# Designing a nanobody against TagF

The target is the bacterial type VI secretion system-associated protein TagF.

Target sequence: MKKFQLQFQPEYLNQSKYGSITAPVFFDWGDRQFPELGWSDFPVDIVEWWLNALSKMILENRDEGELSFMDGPHLIRLYRTSDTNFEFVCINRVPDMASIDLIEETEFVRNVDLGVLCSELLKTAQNIVFSCEKRNYQSKELDLLRESIKHFKNIVIN

Starting nanobody, numbered sequentially: QVQLVESGGGLVQPGGRLRLSCAASGFTFDEWYMQWYRQSPGTERELVAAINHNGVHTDYGDSVKGRFTISRDNAKTTVYLEMNSLKPEDTATYYCSAWRRRTLYWGRGTQVTVSS

Predicted complex (target, then binder):
Amino acid sequence: MKKFQLQFQPEYLNQSKYGSITAPVFFDWGDRQFPELGWSDFPVDIVEWWLNALSKMILENRDEGELSFMDGPHLIRLYRTSDTNFEFVCINRVPDMASIDLIEETEFVRNVDLGVLCSELLKTAQNIVFSCEKRNYQSKELDLLRESIKHFKNIVIN
Amino acid sequence: QVQLVESGGGLVQPGGRLRLSCAASGFTFDEWYMQWYRQSPGTERELVAAINHNGVHTDYGDSVKGRFTISRDNAKTTVYLEMNSLKPEDTATYYCSAWRRRTLYWGRGTQVTVSS
Repeated sequence: MKKFQLQFQPEYLNQSKYGSITAPVFFDWGDRQFPELGWSDFPVDIVEWWLNALSKMILENRDEGELSFMDGPHLIRLYRTSDTNFEFVCINRVPDMASIDLIEETEFVRNVDLGVLCSELLKTAQNIVFSCEKRNYQSKELDLLRESIKHFKNIVIN
Repeated sequence: QVQLVESGGGLVQPGGRLRLSCAASGFTFDEWYMQWYRQSPGTERELVAAINHNGVHTDYGDSVKGRFTISRDNAKTTVYLEMNSLKPEDTATYYCSAWRRRTLYWGRGTQVTVSS
């Protein structure tokens, strides 16, 4: 079974001149990464979105969900395959030149255990908050992430 | 008001080079994924190159790898496409685009013609 991790590299944590917080954040199966190894994005924003997406799937017993990246056309579509397992469809979006719609092109597919996904997501979200607080970063988005962590913990603690 | 303005196109002989620029305004440029697309008459637009918000990650269409280089200057809010070893099949209108999550902006394009 291939090891699944959500990677966050706080040594590269930075706050831009516009106040946005950036760092490498990506999914890692060992043999493959998505979007790619060391992918830099907006971890405070996107991990907050991922917590909310997964919370909604669990509370509403949904079979489908979306984990989107901000910096590029990358997303993962989640499909429930059992009570405890999800299929991760790793996708790049391509503009449809004939319309305003986006075409989804599958790069690859992996299976992930729900419990592992929850633990990796929560651990990473908490590490993001800790790393930002250590640097005295402030933002509305960081406040939203703290609230989403609180709600997610309540959901995953039986 | 969002604007993407391409420049630097023109007529060039095979084997030549050009540098395209896309000047951006009206949005937080250093937070956006930038792309170059091209479209030849009678074809669909195709990806030429892409560069992420801080310039660390780049991607290229197969037909231009090793010949074209994308870069960005966030202080000047400009993205560049350095085109080397140009071929007649590189003849197209080149479009700059900006992407963030589900929002996509397009420039008006600049013409590149590669002809003997």

All structures and changes in binding described here come from computation, not experiment.

## N52K

The binder's Asn52, in CDR2, rests against the target's Trp39. What happens when it becomes lysine?

The mutation is predicted to be very harmful and is dropped. The binder cannot be placed reliably, so its contacts are unknown. A long, charged side chain may not fit here.

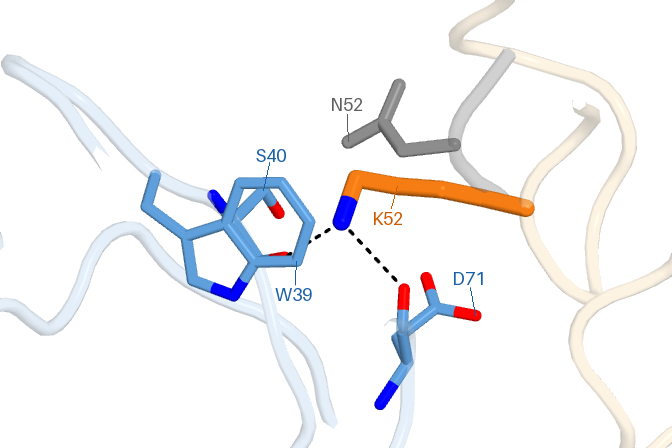
N52K near the target's Trp39, Ser40 and Asp71, with the old side chain gray, the new one orange and target residues blue. The close-ups each come from a single predicted structure, whose polar contacts are dashed; some don't hold up in repeat predictions, and the text doesn't count them.

## T28Y

In CDR1, the binder's Thr28 touches the target's Tyr18. How does tyrosine compare?

It is predicted to be harmless, with no gain, so threonine stays. Tyr28 meets the same target residue, and the ring apparently adds little.

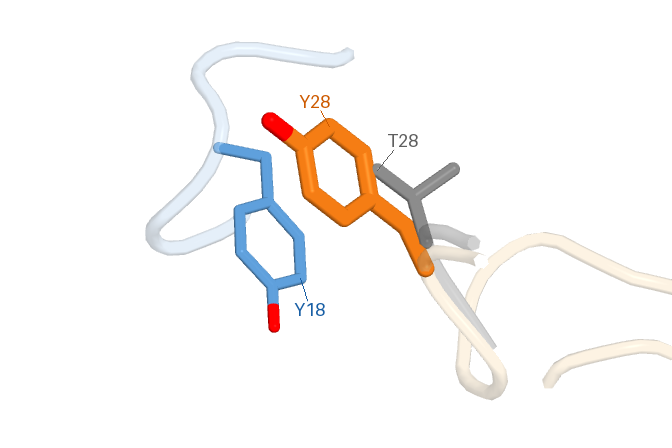
T28Y beside the target's Tyr18.

## N52T

What if the binder's Asn52, against the target's Trp39, becomes threonine?

Predicted binding is about unchanged, and the starting design remains the running best. Thr52 touches the target's Trp39 and Asp71, while the binder's Tyr33 loses Trp39. A compact side chain seems to be tolerated.

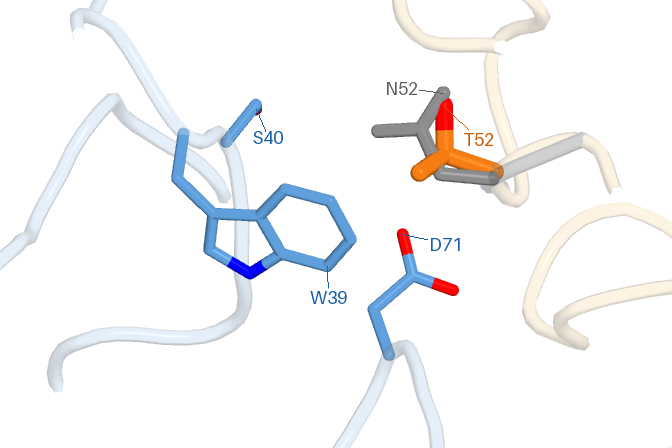
N52T with the target's Trp39, Ser40 and Asp71.

## R100S

The binder's Arg100, in CDR3, lies against the target's Met70. What does shortening it to serine do?

This is predicted to be harmless but is not kept. Ser100 has no lasting target contact, and the binder's Arg101 loses its backbone hydrogen bond with the target's Met70. New contacts, from binder Glu44 to target Met97 and binder Arg102 to target Ser68, may compensate.

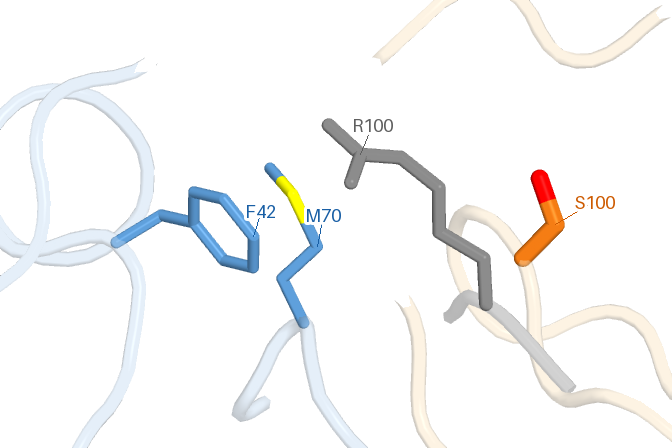
R100S with the target's Phe42 and Met70.

## F29W

The binder's Phe29, in CDR1, makes no consistent contact with the target. How does tryptophan fare?

The prediction is essentially neutral, so phenylalanine stays. Trp29 only grazes the target's Tyr18 and Ser20, probably too lightly to matter, while CDR3 gains some contacts and loses others.

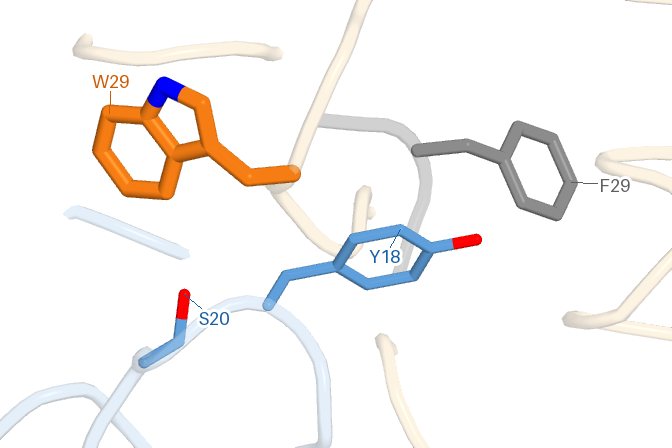
F29W near the target's Tyr18 and Ser20, with the old binder overlaid on the new pose.

## R102D

In CDR3, the binder's Arg102 forms a salt bridge with the target's Glu66 but lies near the target's positive Arg93. What follows from reversing its charge with aspartate?

The reversal is predicted to be helpful, and this design becomes the running best. Asp102 forms a salt bridge with Arg93 and now has Glu66 as its like-charged neighbor. Pairing with Arg93 seems to be worth more, perhaps because that residue sits within the patch that CDR3 covers.

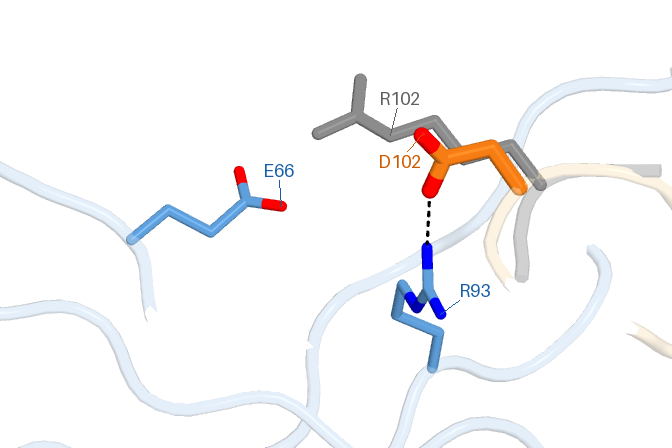
R102D with the target's Glu66 and Arg93.

## H53K

The binder's His53, in CDR2, nestles among the target's Thr22, Ser40, Phe42 and Asp71, hydrogen bonding to Asp71 through both side chain and backbone. What does lysine do here?

It is predicted to be harmful and is dropped. Lys53 gains a salt bridge with Asp71 and hydrogen bonds to Ser40, but the binder's Tyr33 loses its backbone bond to Asp71. The new bonds may not repay the cost of removing a flat ring and taking a charge out of water.

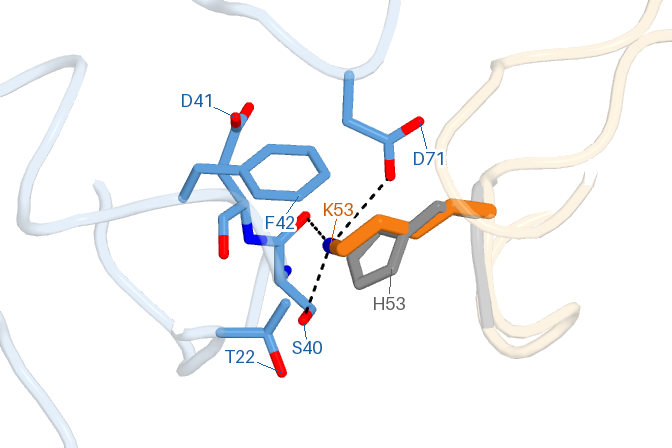
H53K among the target's Thr22, Ser40, Asp41, Phe42 and Asp71.

## D102P

The binder's Asp102 pairs with the target's Arg93 and lies near its Glu66. What if it becomes proline?

Proline is predicted to be harmful, so aspartate stays. Pro102 has no persistent target contact, and the binder's Trp99 and Arg101 also lose hold of Arg93. The missing salt bridge is a likely cause, though proline may reshape the loop too.

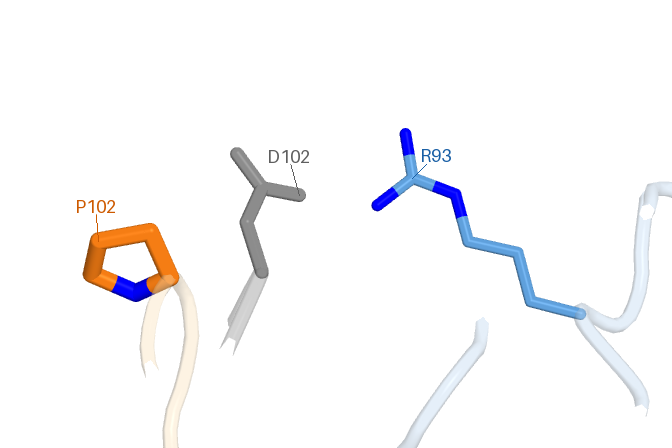
D102P near the target's Arg93.

## H53F

What happens when the binder's His53, among the target's Thr22, Ser40, Phe42 and Asp71, becomes phenylalanine?

The mutation is predicted to be helpful and joins R102D in the running best. Phe53 keeps the same neighbors and the backbone bond to Asp71, giving up the side-chain hydrogen bond. A nonpolar ring probably suits the surface beside Phe42 better than a polar one.

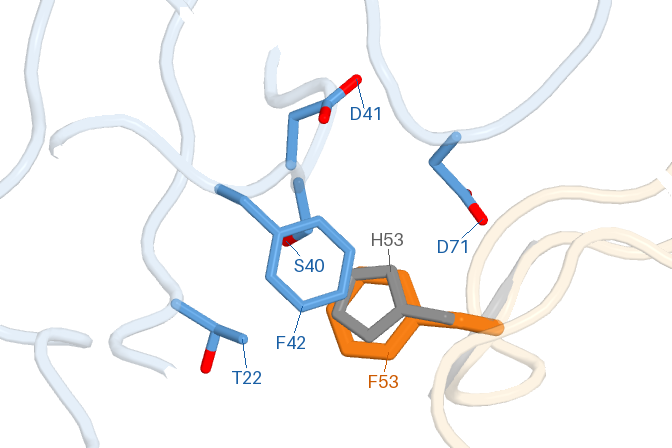
H53F among the target's Thr22, Ser40, Asp41, Phe42 and Asp71.

## W99L

The binder's Trp99, in CDR3, spreads across the target's Gly72, Pro73, Arg93, Pro95 and Leu102. How does leucine compare?

The swap is predicted to be harmless, though without benefit, and tryptophan stays. Leu99 reaches only Gly72 and Pro73. The contacts do not explain why losing the rest costs so little.

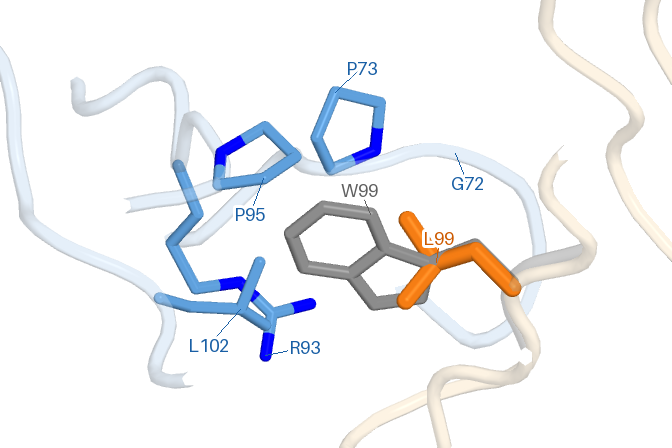
W99L with the target's Gly72, Pro73, Arg93, Pro95 and Leu102.

## T28V

What about valine for the binder's Thr28, which touches the target's Tyr18?

Predicted binding hardly moves, and the running best stands. Valine has threonine's shape without its hydroxyl and still meets Tyr18, suggesting that the hydroxyl is dispensable.

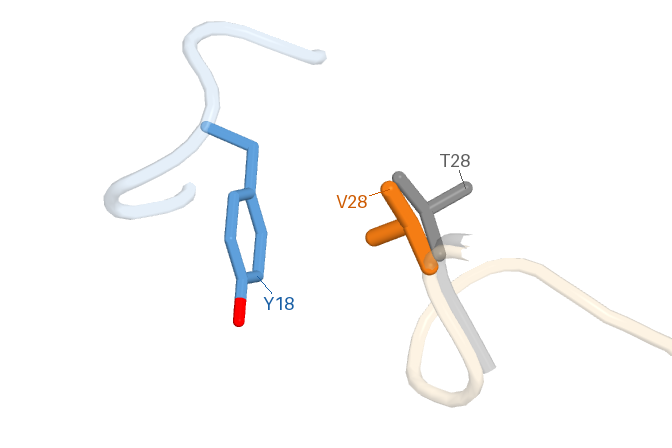
T28V beside the target's Tyr18.

## T28I

And if the binder's Thr28, beside the target's Tyr18, becomes isoleucine?

This too is predicted to be harmless and is not kept. Ile28 still touches Tyr18. As with valine, the binder's Glu31 loses the target's Ser16 and Tyr18 at no evident cost. Position 28 appears fairly indifferent to size and polarity.

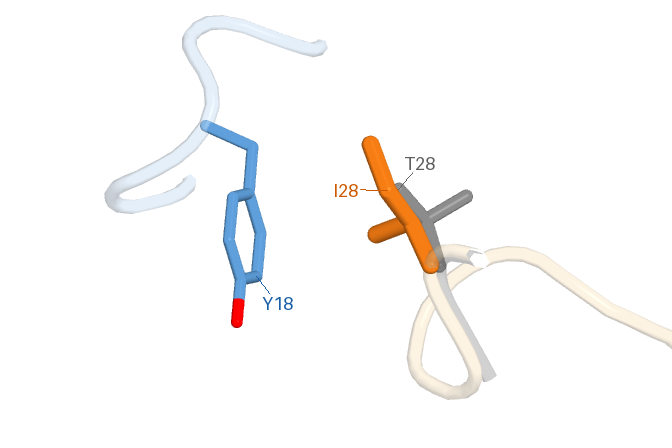
T28I beside the target's Tyr18.

## E31F

The binder's Glu31, in CDR1, hydrogen bonds to the target's Ser16 and Ser20 and touches its Tyr18 and Phe42. What does phenylalanine do in its place?

It is predicted to be severely harmful, so glutamate stays. Phe31 lies against Tyr18, Ser20 and Phe42 but cannot bond to either serine. Since losing the Ser16 bond was tolerated earlier, the Ser20 bond may matter more, though the ring's bulk could also contribute.

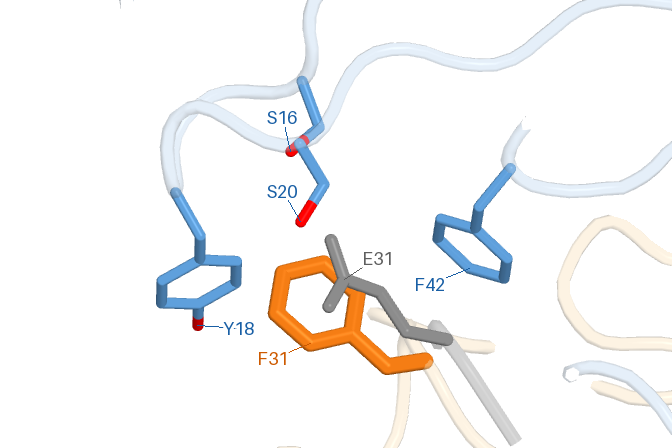
E31F with the target's Ser16, Tyr18, Ser20 and Phe42.

## R100Q

In the running best, the binder's Arg100 touches the target's Phe42 as well as Met70. How does glutamine fare?

The design is dropped, as glutamine is predicted to be harmful. Gln100 keeps Met70 but misses Phe42, whose ring can interact favorably with arginine's flat, charged tip. That could explain why serine was tolerated earlier, when Arg100 had no steady Phe42 contact to lose.

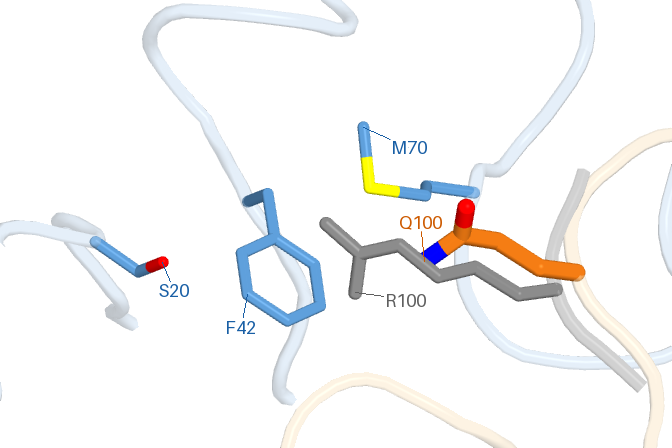
R100Q with the target's Ser20, Phe42 and Met70.

## F53I

The binder's Phe53 sits among the target's Thr22, Ser40, Phe42 and Asp71. What if it becomes isoleucine?

This is predicted to be very harmful, and phenylalanine stays. Ile53 holds Phe42 and Asp71 but loses Thr22 and Ser40, and the binder's Tyr33 loses its backbone bond to Asp71. Being nonpolar is apparently not enough: the site seems to need a ring's reach and flatness.

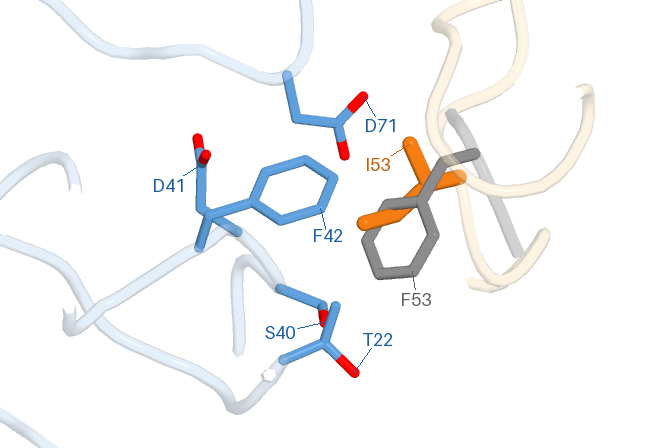
F53I among the target's Thr22, Ser40, Asp41, Phe42 and Asp71.

## N52S

What does serine do in place of the binder's Asn52, which rests on the target's Trp39?

Serine is predicted to be helpful and enters the running best alongside H53F and R102D. Ser52 leaves Trp39 and only brushes the target's Asp71, so the contacts do not explain the gain. A smaller side chain may let neighboring binder residues settle more comfortably.

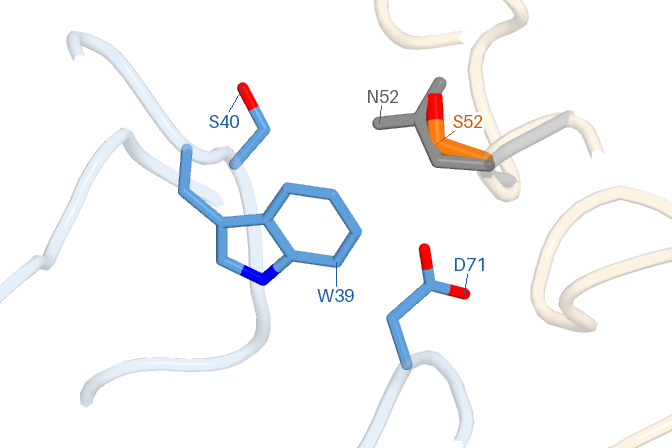
N52S with the target's Trp39, Ser40 and Asp71.

## R100M

How does methionine compare with the binder's Arg100, which lies against the target's Phe42 and Met70?

The mutation is predicted to be strongly harmful, so arginine stays. Like glutamine, Met100 touches the target's Met70 but not Phe42, again suggesting that arginine's tip matters. The contacts leave unclear why methionine costs more than glutamine.

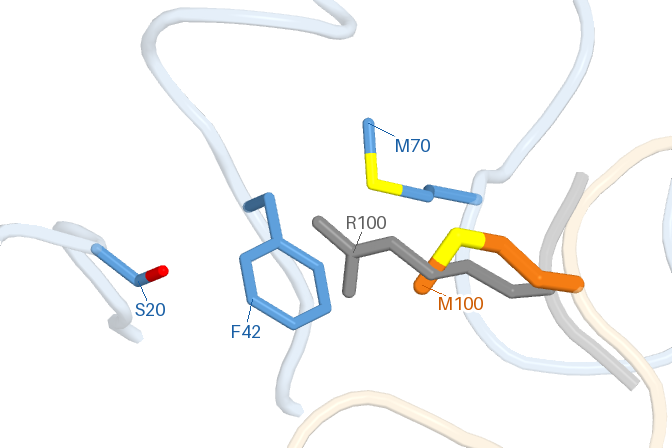
R100M with the target's Ser20, Phe42 and Met70.

## S52R

The binder's Ser52 lightly touches the target's Asp71. What happens when it becomes arginine?

Arginine is predicted to be very harmful and is not kept. It reaches the target's Trp39, bonds to the backbone of Ser40 and forms a salt bridge with Asp71. However, binder Tyr33 loses Trp39 and binder His57 loses target Glu36. Together with lysine's result, this suggests that a long, positive side chain crowds its neighbors.

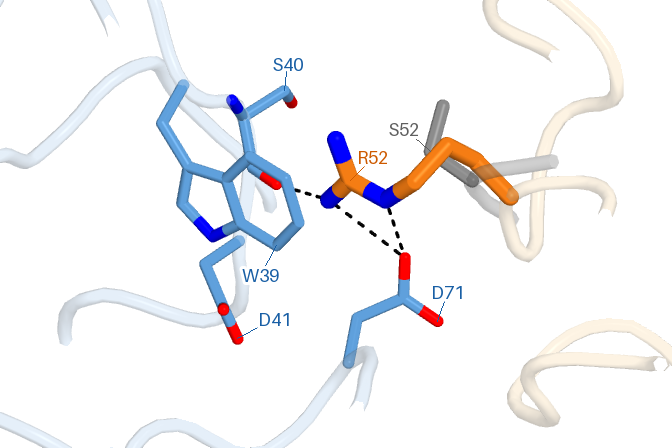
S52R with the target's Trp39, Ser40, Asp41 and Asp71.

## N52S+H53F+R102D

Which design is best overall?

The one carrying N52S+H53F+R102D, which has a confidently modelled interface and is predicted to bind far better than the starting nanobody.

Final sequence: QVQLVESGGGLVQPGGRLRLSCAASGFTFDEWYMQWYRQSPGTERELVAAISFNGVHTDYGDSVKGRFTISRDNAKTTVYLEMNSLKPEDTATYYCSAWRRDTLYWGRGTQVTVSS

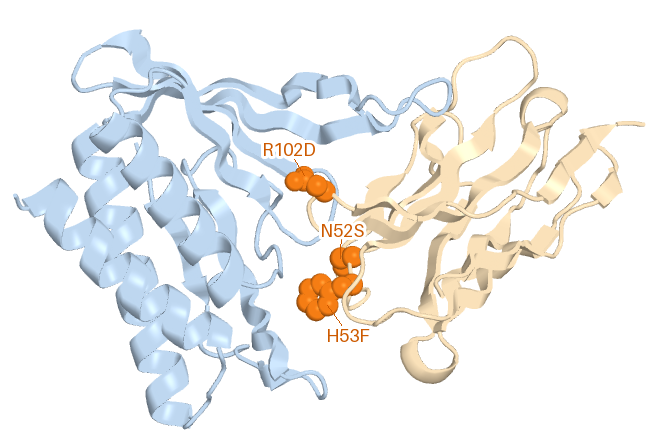
The final complex, with the target pale blue, the binder pale orange and the side chains that differ from the start as orange spheres.

## What does TagF want from a binder?

The predictions favor a nonpolar aromatic ring at binder position 53, beside the target's Phe42 and Asp71, and a small residue, preferably serine, at 52. They favor aspartate at binder position 102 to pair with the target's Arg93, glutamate at 31 to bond with the target's serines, and arginine at 100 where it can reach the target's Phe42 and Met70.

In the modelled interface, the binder's Tyr33, His57 and Arg101 also hydrogen bond to the target, while its Tyr37, Arg45, Tyr95, Leu104 and Trp106 cover the target's Pro95 and Met97. None of these was mutated, so their importance is untested. Binder positions 28, 29 and 99 tolerate the replacements tried.

The predictions argue against long, positive side chains at binder positions 52 and 53, even when they form a salt bridge with the target's Asp71. They also disfavor isoleucine at 53, phenylalanine at 31, proline at 102, and glutamine or methionine at 100.